The binder covers a mostly helical surface of a DUF86 domain-containing protein from Mycobacteriales, where a hydrophobic patch lies between a basic edge and an acidic one. All structures and binding effects described here were computed, not measured.

Target sequence: MMTIDAGRRASSYKPATLDKFLAAPIIQDAVCMRLQEMGENLSKIRRNFPDYFQRVHSGSWNKLIGLRNIISHGYGEVDMEIVWEILEEHLDALITELEKLVAD

Starting 93-residue minibinder: SLSEEEKLLLAAKEIAEATQRAAKRGASEERIKRVAPQQAAILSGGDDEEYYYDYYGYGYSPEYANLVDKVLEKLFAGYSLSSDPKELAKQLQ

Here is the predicted structure of the unmutated complex.
Amino acid sequence: MMTIDAGRRASSYKPATLDKFLAAPIIQDAVCMRLQEMGENLSKIRRNFPDYFQRVHSGSWNKLIGLRNIISHGYGEVDMEIVWEILEEHLDALITELEKLVAD
Amino acid sequence: SLSEEEKLLLAAKEIAEATQRAAKRGASEERIKRVAPQQAAILSGGDDEEYYYDYYGYGYSPEYANLVDKVLEKLFAGYSLSSDPKELAKQLQ
């Protein structure tokens, strides 16, 4: 499951604190690449399987899709504290949701 | 499931929280102005083909445009925005 693998990699890159994340552009780039990959795959599910998406998605799915859109718009302008909020508050829950869907 | 009004209240809360955190962190005025529309775009969930709206080119629904404008107006006027959605809604009127 490529989306779950991208999520696990992004979660593994997460440093201990926001301050460490803001100071580490290589980590920022790696995280954003993985989150953009996740958001792209979730966006494909929404486009290609809209009834399925409506049944299974959560707010975390929408946030990853939206994050992918702002990254694609202009990565250099993206606020890394918004990215951190998604890492800290949404990513692990989304991975768990996706793992449950695959196990079914 | 949340009503449209409840979704709007939660969106206001998330936009205000993200933007206020950037301001408290000491972000530049230019960065603060980008945070509110970026959060609004995230909350729109990539439904931006229909919403070409924003000085910076971020697409989001029209009702979020008022939230973005009001949050920025209040923060640059020096207000502290409430974490309670109902009180925040009063502040953004």

Each candidate was made from, and compared with, the best design so far. Residues belong to the binder unless marked as the target's.

## Candidate 1

R21K, G45E and Y53E were combined. Arg21 formed salt bridges with target Glu81 and Glu85, the Gly45 backbone hydrogen-bonded to target Arg46, and Tyr53 had no stable contact. After these changes, the binder likely bound far more loosely. No reliable complex emerged, leaving the cause unresolved.

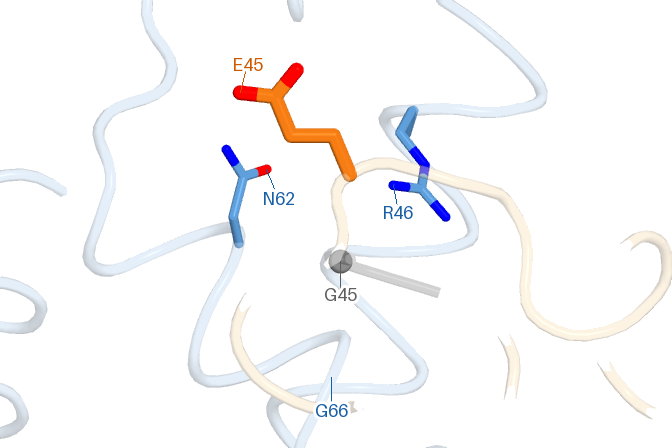
G45E (old side chain gray, new orange) with target Arg46, Asn62 and Gly66 (blue). Here and below, any dashes link polar atoms that lie close in one sampled model; some don't hold up in repeat predictions, and the text doesn't count them.

## Candidate 2

G45E was joined by V35F and L81E. Val35, in helix 2, rested against target Asp79, while loop residue Leu81 had no regular partner. According to the structural model, the changes greatly decreased binding. The binder again lacked a dependable placement, casting suspicion on the shared G45E.

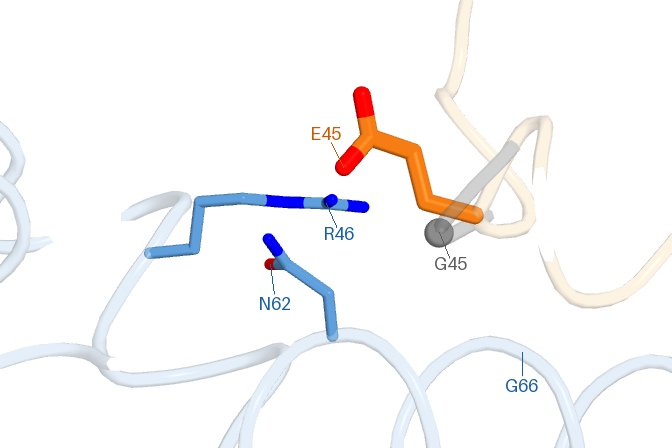
G45E with target Arg46, Asn62 and Gly66.

## Candidate 3

R31N, Q38N and Y56N introduced asparagines. Arg31 grazed target Asp79, and the Tyr56 backbone hydrogen-bonded to target His73. Gln38 lay against target Ile70 and Val78 and hydrogen-bonded to the target backbone at Glu77 and Asp79. This candidate was predicted to perform far worse than the best design so far. Its placement was uncertain; the shorter Asn38 may not have reached that backbone.

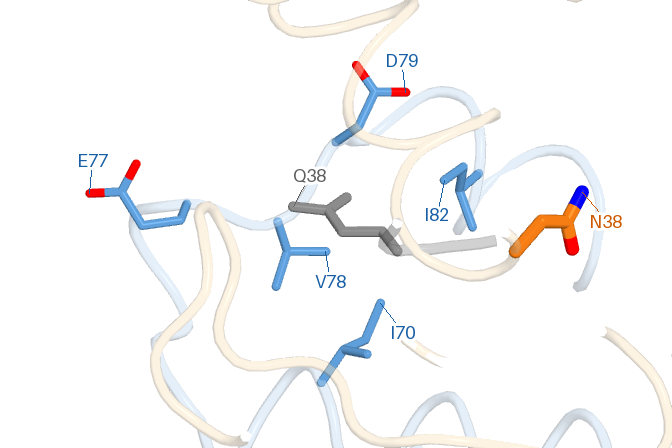
Q38N, overlaid on the earlier pose, with target Ile70, Glu77, Val78 and Asp79.

## Candidate 4

Q39Y, I42L and G45D altered helix 2. Gln39 hydrogen-bonded to target Glu85, Ile42 nestled against target Lys63, Leu67 and Ile70, and Gly45 bonded to target Arg46. The computed call was that binding went down. Tyr39 kept its bond and reached target Ile82, and Leu42 added target Gly66 and Ile86. However, Asp45 lost the backbone bond and Arg34 its salt bridge to target Glu77, perhaps outweighing the added packing.

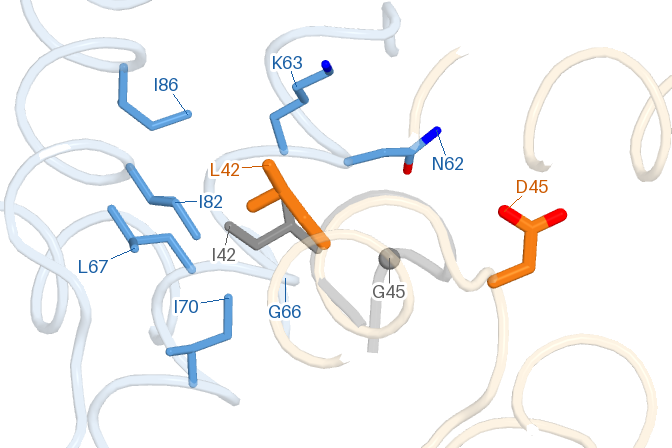
I42L and G45D with target Lys63, Gly66, Leu67, Ile70 and Ile86.

## Candidate 5

E14P, A22I and R25E altered helix 1. Glu14 paired with target Lys63 and Arg25 with target Glu81; Ala22 made no lasting contact. The predicted verdict was strongly unfavorable. No clear binding mode remained, plausibly because proline disrupted the helix or Glu25 repelled the acidic edge.

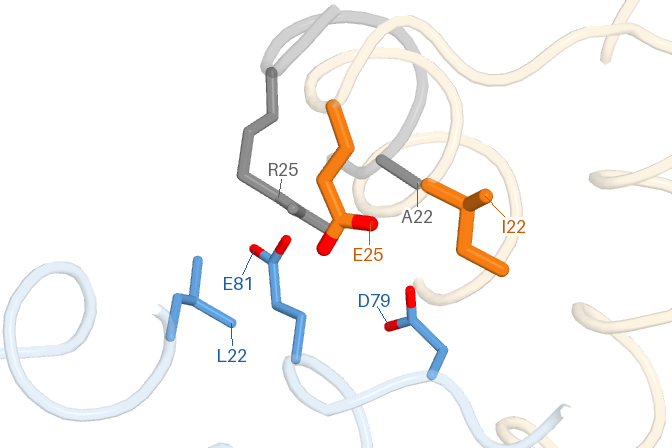
R25E and A22I, overlaid on the earlier pose, with target Asp79 and Glu81.

## Candidate 6

Q39K, G45A and G46F came together. Gln39 bonded to target Glu85 and Gly45 to target Arg46, while Gly46 brushed target Arg46, Gly66 and Asn69. As modelled, this candidate may well have bound as tightly as the best design so far, and it was not kept. Lys39 gained a salt bridge to target Glu85, Ala45 kept its bond and met target Asn62, and the Phe46 backbone bonded to target Asn69. Repulsion between Lys39 and target Lys63 may have offset these gains.

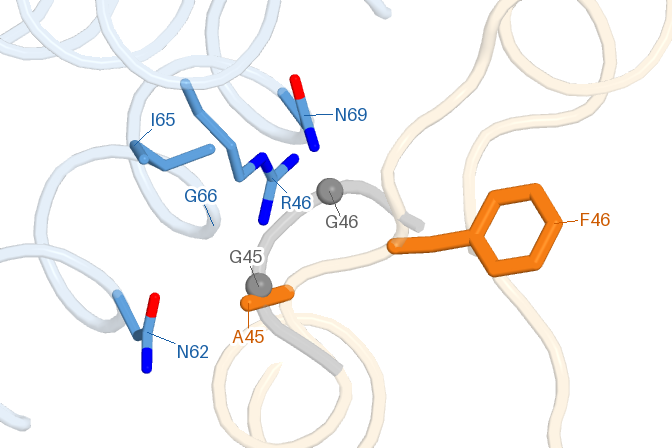
G45A and G46F with target Arg46, Asn62 and Asn69.

## Candidate 7

A41I, G45E and G46D enlarged small residues in helix 2. Ala41 skimmed target Gly66 and Ile70, and both glycines lay by target Arg46. After these changes, predicted binding was far looser. No trustworthy complex formed, possibly because the helix passed too close to the target for this combination of side chains.

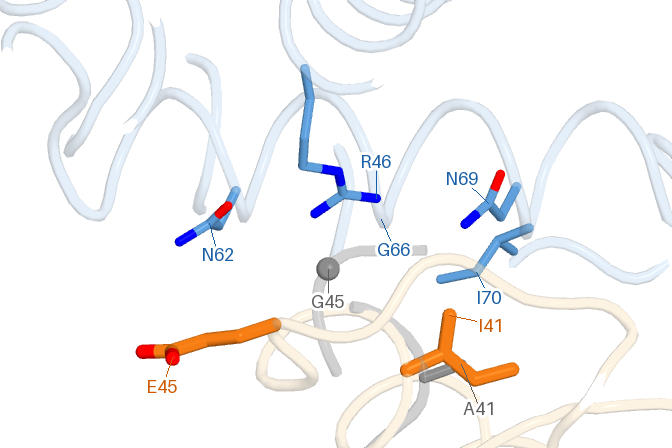
G45E and A41I with target Arg46, Gly66 and Ile70.

## Candidate 8

R34H, G45A and Y64K were combined. Arg34 formed a salt bridge with target Glu77, Gly45 bonded to target Arg46, and Tyr64, in helix 3, had no stable contact. According to the model, the changes increased binding, and all were carried forward. His34 only packed against target Glu77, but Arg31 took over the salt bridge. Ala45 kept its backbone bond, Ala18 reached target Ile82, and Lys64 stayed unengaged. Closer seating may explain the gain, though no single change was isolated.

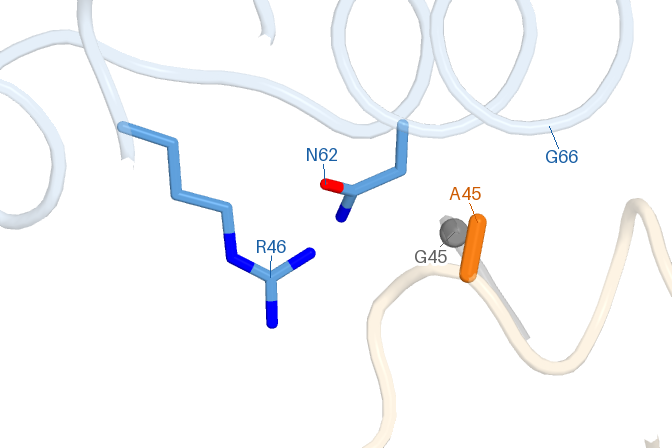
G45A with target Arg46, Asn62 and Gly66.

## Candidate 9

Q39Y, G46D and V71I followed. Gln39 bonded to target Glu85, Gly46 grazed target Asn62, and Val71, in helix 3, lacked a target partner. This candidate was predicted to perform far worse than the best design so far. Tyr39 kept the bond and met target Ile82, while Asp46 only brushed target Arg46. Ala18 and Arg31 lost their packing, suggesting that the helices had shifted.

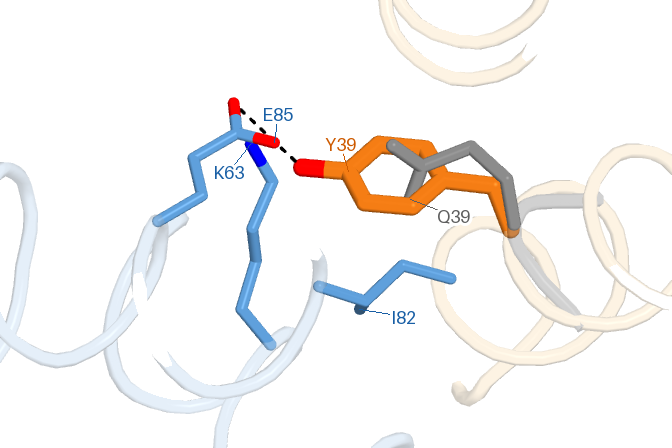
Q39Y with target Lys63, Ile82 and Glu85.

## Candidate 10

The changes were R21K, I42L and A45D. Arg21 paired with target Glu81 and Glu85, Ile42 covered the hydrophobic patch, and Ala45 bonded to target Arg46. The computed call was that binding fell sharply. No reliable placement was found. Candidate 4 had stayed docked with Leu42 and Asp45, hinting that Arg21 mattered, although the sequences also differed elsewhere.

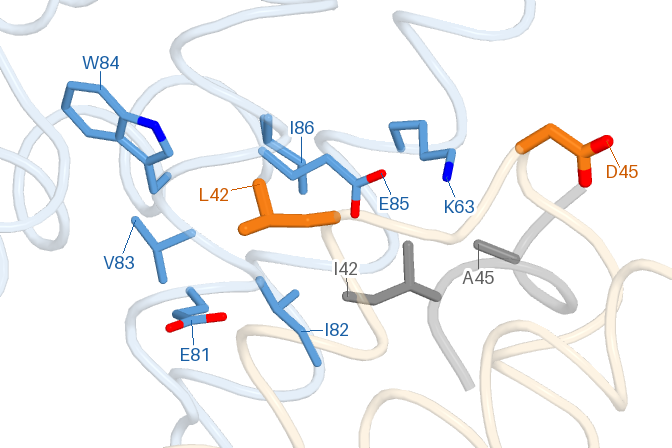
I42L and A45D, overlaid on the earlier pose, with target Lys63, Ile82, Glu85 and Ile86.

## Candidate 11

R31K, I42H and Y56N replaced residues touching target Glu77, the hydrophobic patch and target His73, respectively. The predicted verdict was strongly unfavorable. The complex was poorly defined; polar histidine may have been a poor match for target Leu67 and Ile70.

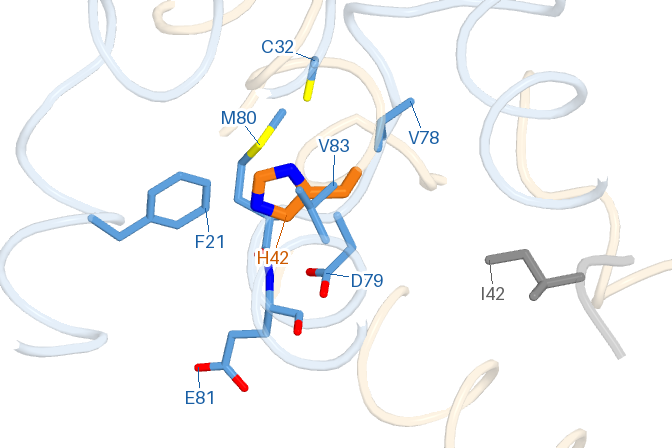
I42H, overlaid on the earlier pose, with target Val78, Asp79, Met80 and Glu81.

## Candidate 12

E14L, D48L and Y58Q were combined. Glu14 paired with target Lys63, loop residue Asp48 grazed target Arg46, and Tyr58, in strand 2, lay on target Ile70 and His73. As modelled, this candidate may well have bound far less tightly. It had no settled placement, perhaps for want of the salt bridge or the aromatic packing.

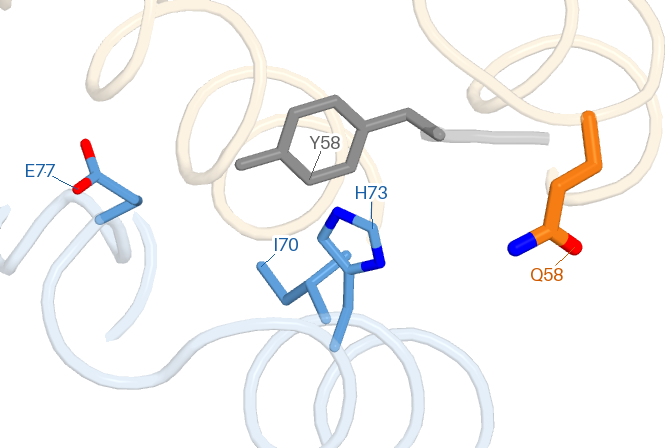
Y58Q, overlaid on the earlier pose, with target Ile70, His73 and Glu77.

## Candidate 13

Q38E, L43F and Y56V came next. Gln38 bonded to the target backbone, Leu43 brushed target Lys63, and Tyr56 bonded to target His73. According to the model, the changes greatly decreased binding. No credible complex resulted; Glu38 may have been repelled by target Glu77 and Asp79.

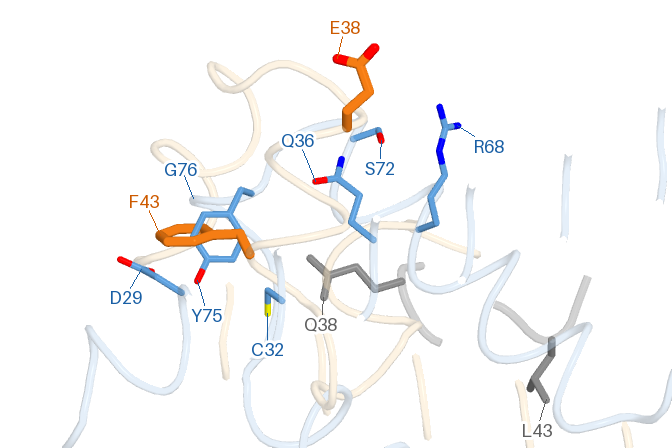
Q38E and L43F, overlaid on the earlier pose, with target Arg68, Ser72 and Tyr75.

## Candidate 14

H34R was combined with P37A and S61T. His34 rested on target Glu77, while Pro37, in helix 2, and Ser61, in a loop, made no lasting contact. After these changes, the binder was predicted to bind tighter, and all were carried forward. Arg34 regained its salt bridge to target Glu77, and Arg31 lost packing there but kept its own bridge. Ala37 and Thr61 stayed unengaged. The added charge pair, or a steadier helix without proline, could account for the gain.

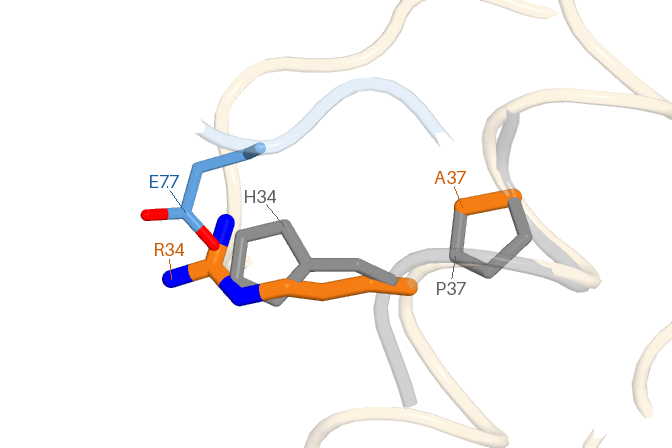
H34R and P37A with target Glu77.

## Candidate 15

The changes were Q39E, L43Y and D47A. Gln39 bonded to target Glu85, Leu43 grazed target Lys63, and loop residue Asp47 no longer held its initial salt bridge to target Arg46. This candidate was predicted to perform far worse than the best design so far. Tyr43 hydrogen-bonded to target Lys63, but Glu14 lost its bridge there, and Ala18 and Ala45 lost packing. Glu39 met target Ile82 but lay near target Glu85, so repulsion probably contributed.

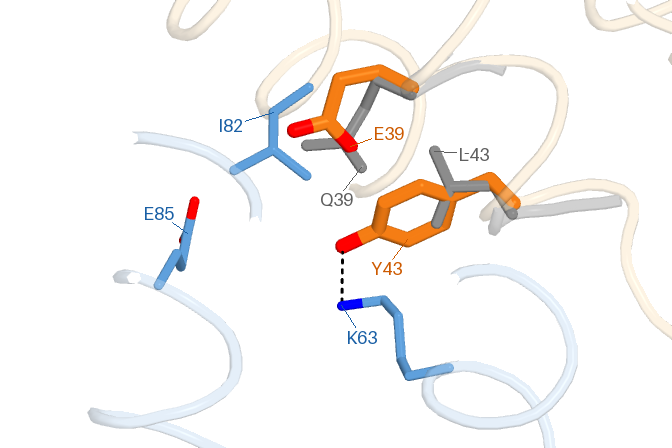
Q39E and L43Y with target Lys63, Ile82 and Glu85.

## Candidate 16

E17N, R31H and I42N were combined. Glu17, in helix 1, sat near the like-charged target Glu85, Arg31 paired with target Glu77, and Ile42 covered the hydrophobic patch. The computed call was that binding dropped steeply. Docking was uncertain, plausibly because asparagine is costly to bury against nonpolar residues.

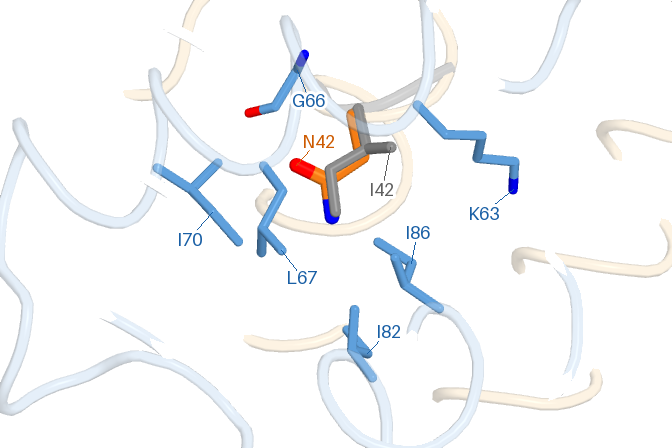
I42N, overlaid on the earlier pose, with target Lys63, Gly66, Leu67 and Ile70.

## Candidate 17

V35Y, D48Q and Y58V came together. Val35 touched target Asp79, Asp48 now lacked a partner, and Tyr58 covered target Ile70 and His73. The predicted verdict was strongly unfavorable. No clear binding mode emerged. As in candidates 2 and 12, added bulk at position 35 or loss of the ring at 58 may have contributed.

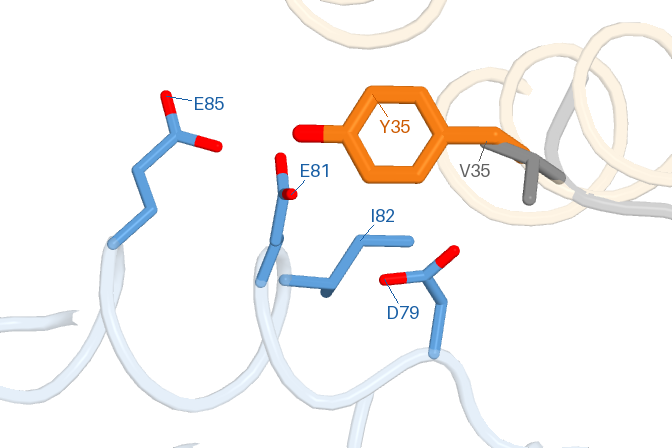
V35Y with target Asp79, Glu81, Ile82 and Glu85.

## Candidate 18

E14Q, A41R and I42V were combined. Glu14 paired with target Lys63, Ala41 skimmed target Ile70, and Ile42 lay on the hydrophobic patch. As modelled, this candidate may well have bound far less tightly. Without a reliable complex, lost charge, crowding by arginine and reduced packing all remained possible causes.

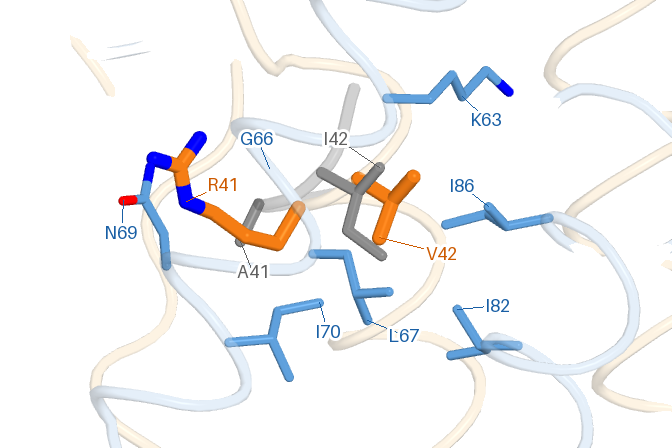
I42V and A41R with target Lys63, Gly66, Leu67 and Ile70.

## What the predictions favored

Candidate 14 was the best overall, with predicted binding far better than at the start. It carried P37A, G45A, S61T and Y64K, with Arg34 restored.

Final sequence: SLSEEEKLLLAAKEIAEATQRAAKRGASEERIKRVAAQQAAILSAGDDEEYYYDYYGYGYTPEKANLVDKVLEKLFAGYSLSSDPKELAKQLQ

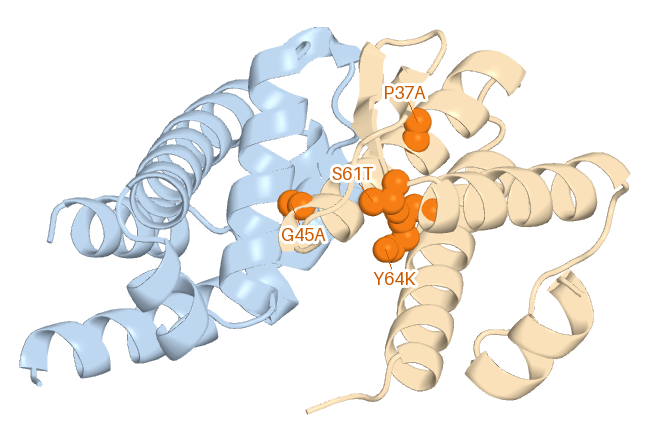
The final complex, with the target pale blue, the binder pale orange and side chains differing from the start as orange spheres.

Because changes came in groups, individual preferences remain inferences. At the center, the predictions favored hydrophobic Ile42 on target Leu67 and Ile70, aromatic Tyr58 on target Ile70 and His73, and neutral Gln38 bonding to the target backbone. Along the acidic edge, they favored arginines at 21, 25, 31 and 34, with Gln39 bonding to target Glu85 and Ala18 against target Ile82. At the basic edge, they favored Glu14 opposite target Lys63 and a small residue at 45, preserving the backbone bond to target Arg46.

They disfavored combinations that placed acids at binder positions 25, 38, 39, 45 or 46, put bulky residues at 35 or 41, or replaced Ile42, Tyr56 or Tyr58.